Antibody Fv variants against the mRNA interferase HigB

A phenylalanine sits on a strand of the target, the mRNA interferase HigB from Planctomycetia, offering its ring in a site that also holds several arginines and lysines. The structures here are models, and every effect on binding is a prediction drawn from them.

Target sequence: MNIISRPAILEAQRRHPRCRKWLEEWWRNARSAQWTSLEDVRRTYPSADQVNKFLIFDAPEAKRLIVGIRYSRETPYRGGTLFVKEFLTHSDYVRGNWKKG

Starting Fv: VH: DVQLQESGPSLVKPSQTLSLTCSVTGDSYEYGPFSWIRKFPGNRLEYMGYVFFESTGYYNPSLKSRISITRDTSKNQYYLDLNSVTTEDTATYYCANNGTAYWGQGTLVTVSA VL: DIVLTQSPATLSVTPGNSVSLSCRASQSVEDFLHWYQQKSHESPRLLIKFATTRLSGIPSRFSGSGSGTDFTLSINSVETEDFGMYFCQQDNSYPFTFGGGTKLEIK

Computed backbone of the complex, before any changes:
């Protein structure tokens, strides 16, 4: 997958140092993946969910990684594109503001 | 396909605010990064910044507080405002989408008294 | 700021021959280096993402290599439509920067 952007993941790591290893692993797995559906995503991340245009990944420390998804047939990028939106606490995730936009 | 088109004034006076609009047509892409890039005379490119999901993702520090990138999702438009321009801001301005995979045609803006 | 130095500034080539364009970063950008083409009176076109990944619809004669500080765009058997400017760009570190470009022109 093409991932936009590396600085967004680095900023999440800076704000949440205990999630750094998981975020690097997520980046590596997502970069090498060619996900065509939520079923493909769930082969690597069984707890992943999709709400409209967003994938939700469960991270350590009750965090959620919210990414926009365009599967490979919708973009010139081989393997599709992921758009890193937010790295949320549990409380912010439950509030649901991330669904906007 | 996504199509982008820049619009705005071709001439701006020094000390004024440069305001440009990028109109997005085709397959609308509301949550992708919307970027502004400019090309100076002499073929130098500068990445000005991008906005991401209604929030600013990044502004180039060389532009500091002079730059604002905003969007209106109801109109499929996003905007560049560059305050306090000088002749050094004369450039061709491009809007771009989806991590710079889709570019507008560019619009030449001249800053001159 | 990461400076990207492209060389040569101008490269003259006869169609059918192969060329290599260089981009050197002042410090490591890992593989966060991207290649663009801009023909006269056209907008930039993204060719290669992450040093080596060709975008869909880009001819296979274009290939990218390198990591860290030294990067190469190779064009195998240059065609007449390939003439124009080529830029590298990094998004590893703020501010994002472009190289000065290489002009590919007919010999």
């Amino acid at each position: 997958m093409n991932i936009i952007s590396r600085p967004a993941i680095l900023e999440a790591q800076r704000r949440h140092p205990r999630c750094r290893k998981w975020l690097e692993e997520w980046w590596r797995n997502a970069r090498s993946a060619q996900w065509t559906s939520l079923e493909d995503v769930r082969r690597t991340y069984p707890s992943a969910d999709q709400v409209n245009k967003f994938l939700i990944f469960d991270a350590p420390e009750a965090k959620r990684l919210i990414v926009g998804i365009r599967y490979s047939r919708e973009t010139p990028y081989r393997g599709g594109t992921l758009f890193v939106k937010e790295f949320l606490t549990h409380s912010d995730y439950v509030r649901g503001n991330w669904k906007k936009g | 396909d996504v199509q982008l088109q820049e619009s705005g004034p071709s001439l701006v006076k020094p000390s004024q605010t440069l305001s440009l609009t990028c109109s997005v047509t085709g397959d609308s892409y509301e949550y992708g990064p919307f970027s502004w890039i400019r090309k100076f005379p002499g073929n130098r490119l500068e990445y000005m910044g991008y906005v991401f999901f209604e929030s600013t993702g990044y502004y180039n520090p060389s532009l500091k507080s002079r730059i604002s990138i905003t969007r209106d999702t109801s109109k499929n438009q996003y905007y560049l405002d560059l305050n306090s321009v000088t002749t050094e801001d004369t450039a061709t301005y491009y809007c771009a989408n989806n991590g710079t995979a889709y570019w507008g045609q560019g619009t030449l803006v001249t800053v001159s008294a | 700021d990461i400076v990207l130095t492209q060389s040569p500034a101008t490269l003259s080539v006869t169609p059918g021959n192969s060329v290599s364009l260089s981009c050197r970063a002042s410090q490591s950008v890992e593989d966060f280096l991207h290649w663009y083409q801009q023909k006269s009176h056209e907008s930039p076109r993204l060719l290669i993402k992450f040093a080596t990944t060709r975008l869909s619809g880009i001819p296979s004669r274009f290939s990218g290599s390198g990591s860290g500080t030294d990067f190469t765009l190779s064009i195998n058997s240059v065609e007449t439509e390939d003439f124009g400017m080529y830029f590298c760009q990094q998004d590893n570190s703020y501010p994002f920067t472009f190289g000065g470009g290489t002009k590919l022109e007919i010999k």

Numbering is sequential along each chain, and binder residues are marked VH or VL. The phenylalanine is target F83. At the start, VH loops cover it and nearby target I4, K53, F54 and R70, while VL meets the helical target residues R6, P7, W27 and R31. Both chains reach the target loop carrying P76 and Y77. The starting Fv is the first running best.

For the variant with VH A101V, VL L55Y and VL S56M, binding to the target probably deteriorates. VH A101 and VL L55 lie against target Y77, and VL L55 and, faintly, S56 meet target P76. All three replacements add bulk and may crowd this loop, though the variant has no reliable placement to show it.

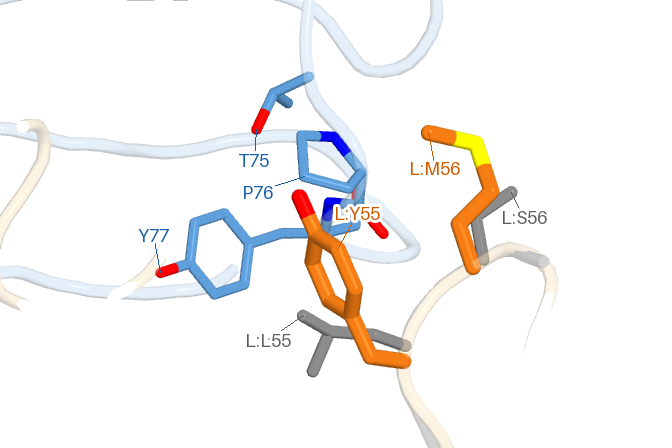
VL S56M and L55Y overlaid on the earlier pose near target P76 and Y77, with old side chains gray, new ones orange and target residues blue. These views use one predicted model apiece and draw its polar contacts as dashes; the description keeps to bonds found in a majority of the models.

With VH Y31H, F52K and Y102G plus VL Y94E, the predicted strength of binding shrinks. Four rings are replaced: VH Y31 against target K53, R70 and F83, VH F52 against target F83 and V84, VH Y102 against target P76, and VL Y94 against target P7. No dependable pose emerges, plausibly because so much nonpolar contact is given up together.

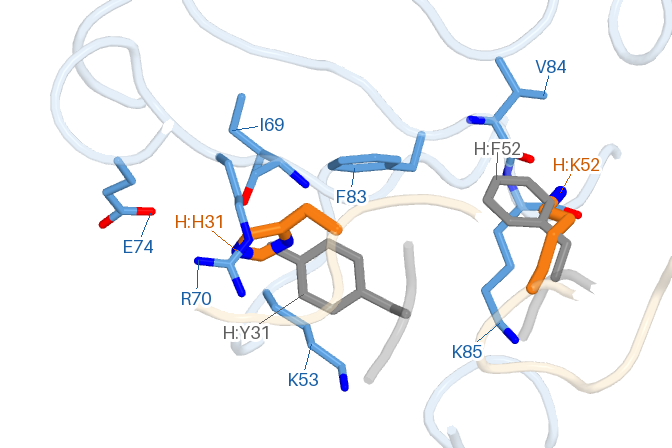
VH Y31H and F52K overlaid on the earlier pose near target K53, R70, F83 and V84.

Given VH F53Q with VL F32E and D91V, the variant is expected to fall short of the running best. VH F53 rests on target F54, F83 and K85, VL F32 on target R6 and W27, and VL D91 grazes target R6 and P7. The new pose is uncertain, but polar side chains may be poor substitutes for the two greasy rings.

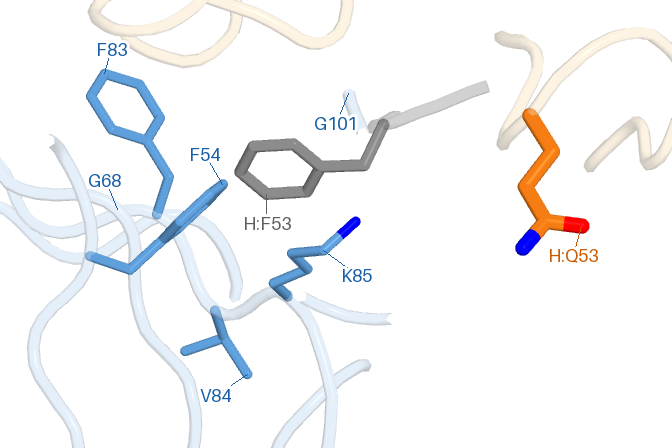
VH F53Q overlaid on the earlier pose near target F54, F83 and K85.

Applied to the running best, VH Y29H and N98V disfavor predicted binding. VH Y29 only brushes target R70, whereas VH N98 hydrogen-bonds to target T75 and, through a backbone bond, to Y77. Valine has no side-chain hydrogen bonds to offer, a possible cost that the unsettled model cannot confirm.

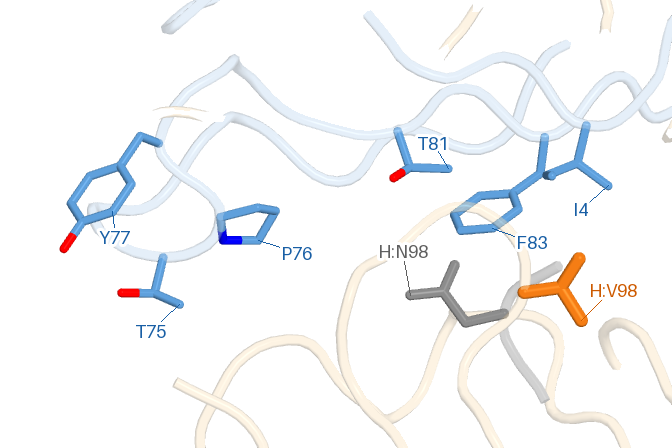
VH N98V near target T75, P76 and Y77.

The combined change VH E54D, VL E30L and VL F32V seems to help predicted binding. VH E54 lies against target G101, and the shorter aspartate forms a salt bridge with target K85, despite the like charge of target E86 nearby. VL L30 newly brushes target R6. VL V32 keeps the contact with target R6 but lets go of W27, and VH S28 loses its backbone hydrogen bond to target R70. The salt bridge is an appealing explanation, though not an isolated one. All three replacements enter the running best.

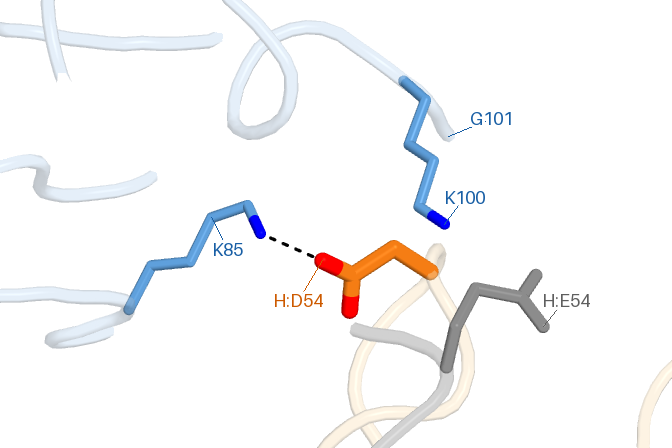
VH E54D near target K85, K100 and G101.

For the variant with VH Y31F and VL N92Y, binding probably improves. VH 31 keeps its ring on target F83 while shedding the hydroxyl and the contact with target K53. At VL 92, a glancing asparagine becomes a tyrosine lying against target R6 and L10, where a broad ring should suit the arginine's stem and the leucine. VH A101 loses touch with target P76. The two replacements are carried forward together.

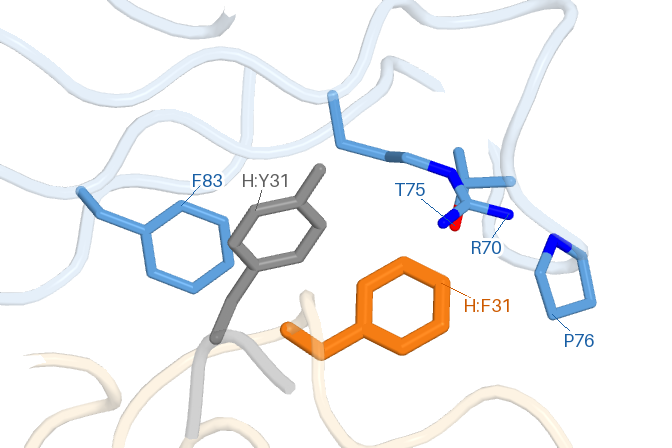
VH Y31F near target R70 and F83, with the old binder laid onto the new pose.

With VH F31V, F53E and G99T plus VL D31R, the predicted strength of binding shrinks sharply, and the Fv cannot be placed reliably. The variant removes the VH F31 ring from target F83 and the VH F53 ring from target K53, F54 and G101, and adds a branched side chain near target I4. VL D31 forms a salt bridge with target R31, so an arginine there would likely repel its former partner.

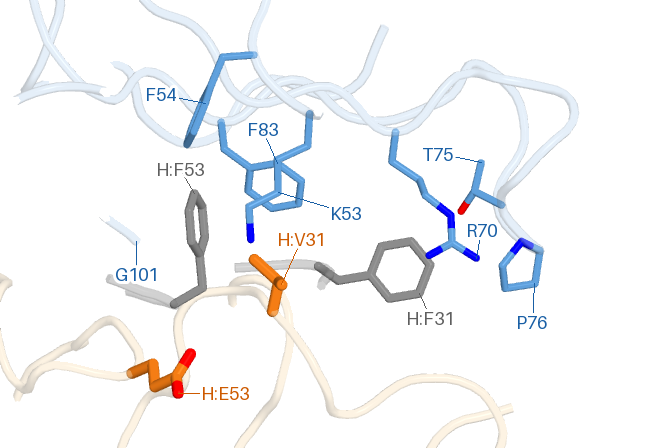
VH F31V and F53E overlaid on the earlier pose near target K53, F54 and F83.

Given VH F53R with VL D91G and Y92W, the variant is expected to fall far short of the running best. Its pose is unresolved. Arginine would replace a ring with a positive charge beside target K53, and tryptophan may fit target R6 and L10 less well than tyrosine. VL D91 has only slight target contact to lose.

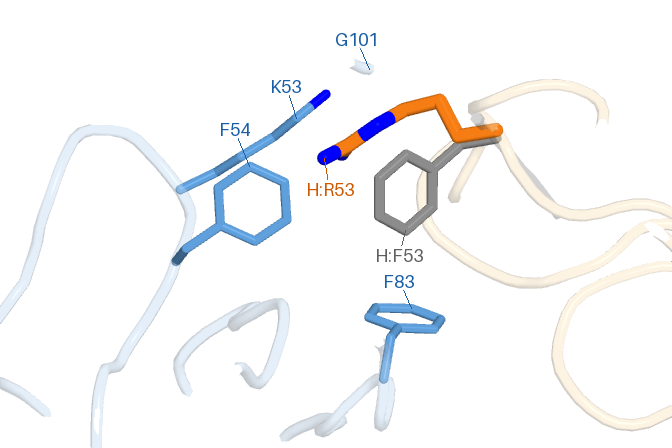
VH F53R overlaid on the earlier pose near target K53 and F54.

Applied to the running best, VH F53L and VL D91Y strongly disfavor predicted binding, again without a trustworthy pose. Leucine is nonpolar but lacks the flat face that VH F53 offers target F54, and tyrosine adds bulk near target R6 and P7. Glutamine, glutamate, arginine and leucine at VH 53 all appear in losing variants, suggesting a preference for the ring. Three of those also replace VL D91, which may share the blame.

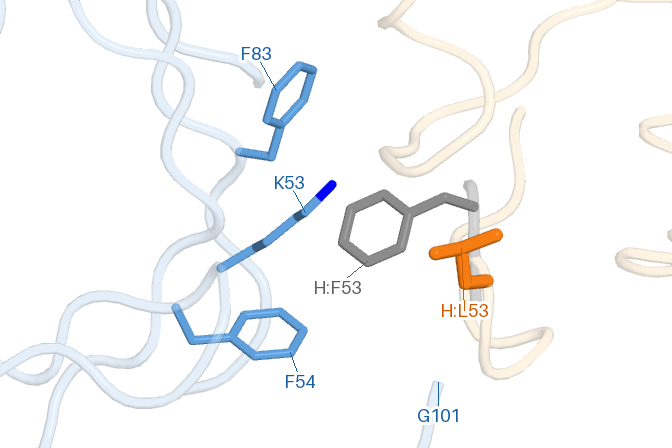
VH F53L near target K53, F54 and F83.

The combined change VH P33T, Y50R and F52W with VL D31N seems to hurt predicted binding badly. VH P33 sits against target I4 and F83, VH F52 now meets target I4, and VH Y50 skims target S5. Reshaping all three may spoil that fit, while asparagine removes the charge paired with target R31. The model is too uncertain to separate these effects.

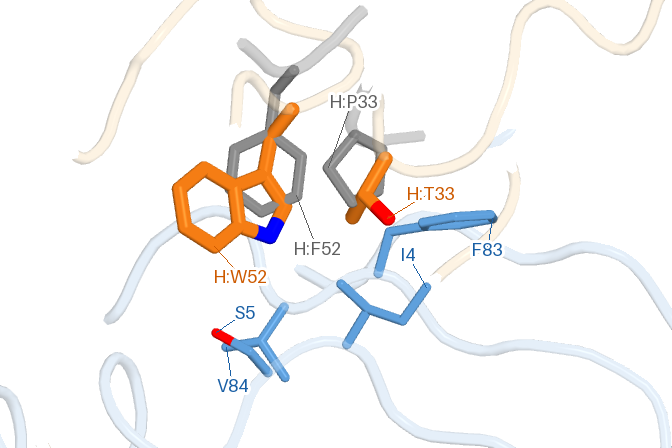
VH F52W and P33T overlaid on the earlier pose near target I4 and F83.

For the variant with VH E30L, VL D31K and VL F96M, binding probably deteriorates severely. In the running best, VH E30 pairs with target R70, VL D31 pairs with target R31, and VL F96 leans on target P7. No firm pose results, and giving up two salt bridges is a reasonable suspect.

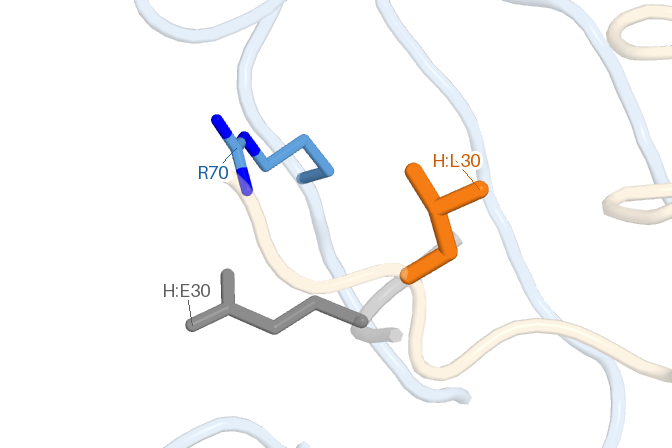
VH E30L overlaid on the earlier pose near target R70.

With VH D27Q and F31M, the predicted strength of binding persists about unchanged. VH 27 trades a salt bridge with target R70 for a backbone hydrogen bond to it. The flexible methionine leaves target F83 for K53, F54 and G68. VH A101 regains target P76, while VL K49 loses target N2. Gains and losses appear to cancel, and the running best stays.

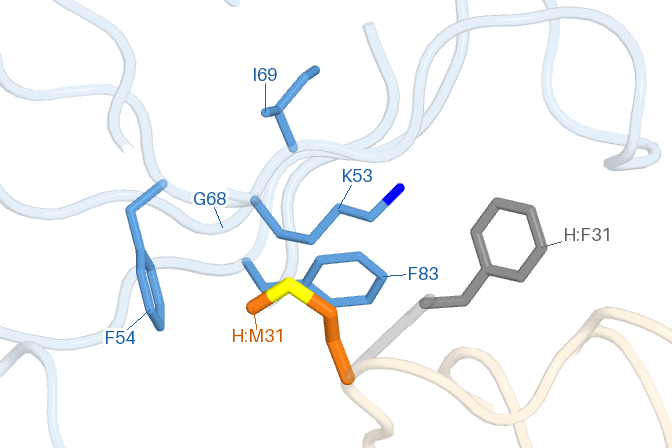
VH F31M near target K53, F54, G68 and F83, with the old binder laid onto the new pose.

Given VH E30R and D54E with VL D31K and L55A, the variant is expected to fall well short of the running best. Two acids facing target R70 and R31 become bases, the acid paired with target K85 lengthens, and the leucine against target Y77 is trimmed. The complex has no clear arrangement, and charge repulsion is a likely contributor.

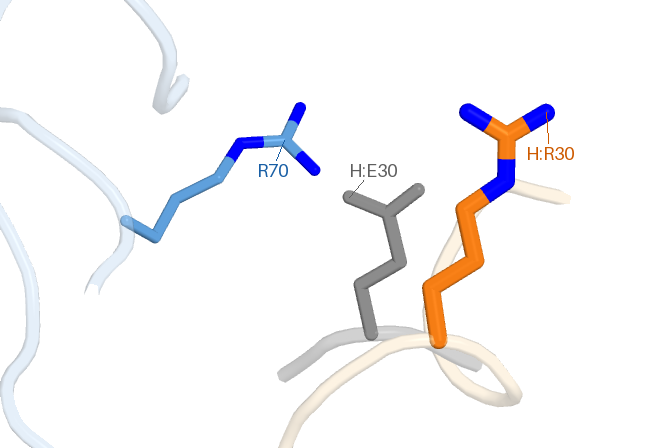
VH E30R overlaid on the earlier pose near target R70.

Applied to the running best, VH G32A, S55G and G99N with VL F96L favor predicted binding. The new methyl at VH 32 and the asparagine at VH 99 turn faint contacts with target F83 and I4 into firm ones, apparently filling spaces left by glycine. VH 55 stays clear of the target, and VL L96 draws back from target P7. Elsewhere, VH Y29 gains a hydrogen bond to the target I69 backbone, VL K49 now hydrogen-bonds to target N2, and VL T53 settles on target P76, while VH N98 and A101 give up packing against target Y77. All four replacements join the running best, with the credit undivided.

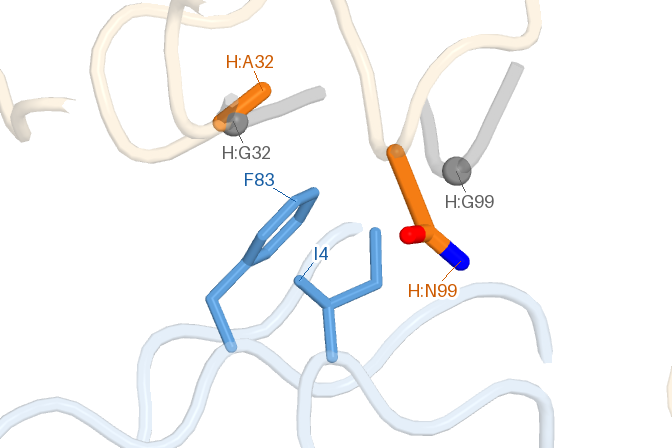
VH G99N and G32A near target I4 and F83.

The combined change VH A32G, VL T53Q and VL R54S seems to hurt predicted binding. Glycine loosens the contact with target F83, and glutamine leaves target P76 and Y77 to graze N2 and R31. The hydrogen bonds from VH Y29 and VL K49 disappear, as does VH F31's contact with target F54. A backbone hydrogen bond between VL S54 and target R78, and new VH contacts with target I4 and Y77, apparently do not compensate.

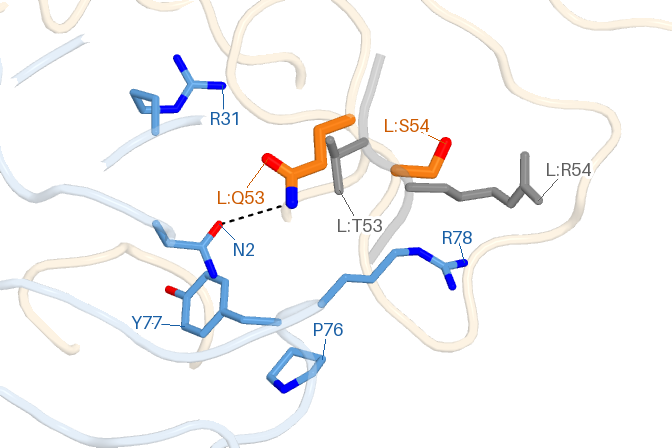
VL T53Q and R54S near target R31, P76, Y77 and R78.

For the variant with VH P33L and N98W plus VL F50L and Y94S, binding probably deteriorates greatly. Larger side chains arrive beside target I4 and F83, while rings are withdrawn from target W27 and R31 at VL 50 and from target P7 at VL 94. Crowding in one place and gaps in another could explain it, but the pose is indeterminate.

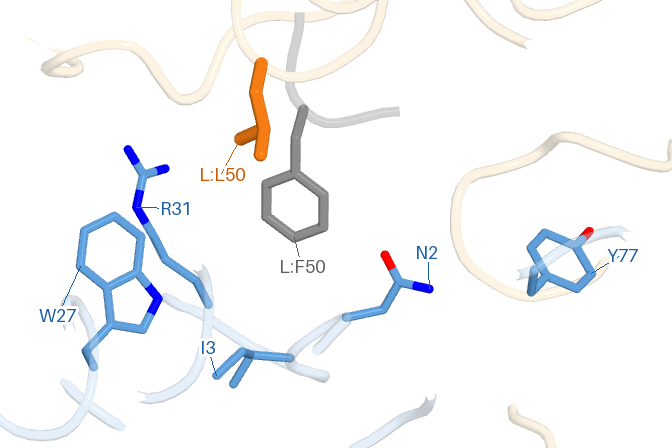
VL F50L near target W27 and R31.

With VH A32G, VH G57T and VL R54S, the predicted strength of binding shrinks. VH 57 makes no lasting target contact either way, and VL 54 loses only a faint one with target P76. VH 32 loses target F83, and VH Y29 disengages from target I69, R70 and F83, although VH F31 picks up R70. Both returns to glycine cost VH Y29 its hydrogen bond, so the alanine may steady this loop, but VL R54S accompanies it each time.

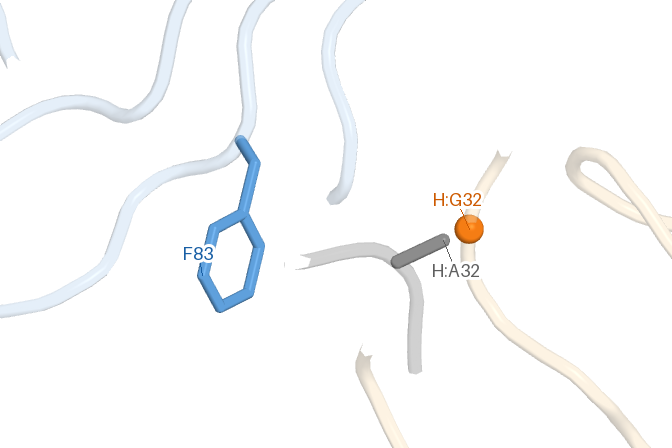
VH A32G near target F83.

Given VH Y29I and E30D with VL T53E and S93A, the variant is expected to roughly equal the running best. Isoleucine keeps the contact with target R70 but loses F83 and the hydrogen bond to I69, while VH F31 gains target G68 and I69. VL E53 exchanges target P76 and Y77 for a salt bridge with R31. VH 30 is by now out of steady contact, and VL 93 still skims target P7 and L10. The trades seem to balance, and none is kept.

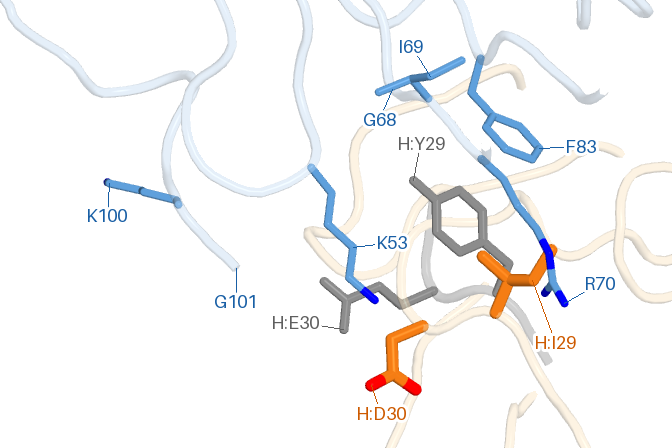
VH Y29I and E30D near target I69, R70 and F83.

The best design overall carries VH Y31F, G32A, E54D, S55G and G99N with VL E30L, F32V, N92Y and F96L. It is predicted to bind far better than the start, with moderate confidence in its interface.

Final Fv: VH: DVQLQESGPSLVKPSQTLSLTCSVTGDSYEFAPFSWIRKFPGNRLEYMGYVFFDGTGYYNPSLKSRISITRDTSKNQYYLDLNSVTTEDTATYYCANNNTAYWGQGTLVTVSA VL: DIVLTQSPATLSVTPGNSVSLSCRASQSVLDVLHWYQQKSHESPRLLIKFATTRLSGIPSRFSGSGSGTDFTLSINSVETEDFGMYFCQQDYSYPLTFGGGTKLEIK

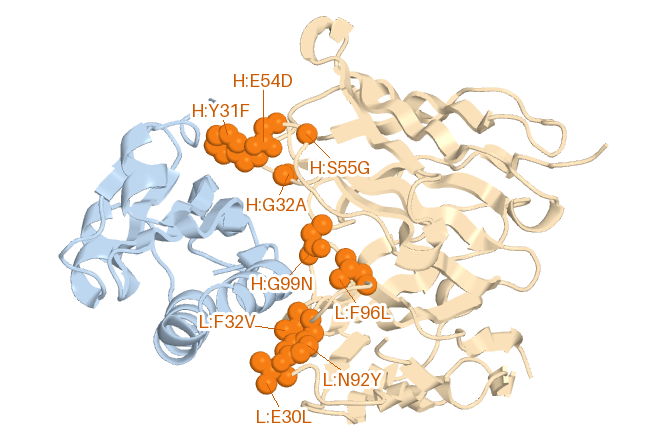
The final complex, with the target pale blue, the binder pale orange and side chains that differ from the start as orange spheres.

The predictions favor a close, largely nonpolar cover over target F83, I4 and F54: a ring or methionine at VH 31, alanine at VH 32, proline at VH 33 and phenylalanine at VH 53, with asparagine at VH 99 against target I4. VH Y29 adds a backbone-directed hydrogen bond, though one variant does as well without it. On the helical side, they favor rings at VL 50, 92 and 94 against target W27, R6, L10 and P7, while smaller aliphatic side chains suffice at VL 32 and 96. VL K49 and T53 cover the loop around target Y77.

The target's basic residues call for acids, particularly aspartate at VL 31 for target R31 and at VH 54 for target K85. The predictions argue against positive charges facing target R31 or R70, against stripping several contact rings at once, and against extra bulk at VH 33 and 98. Because every variant combines replacements, these are preferences inferred from groups, not measured effects of single residues.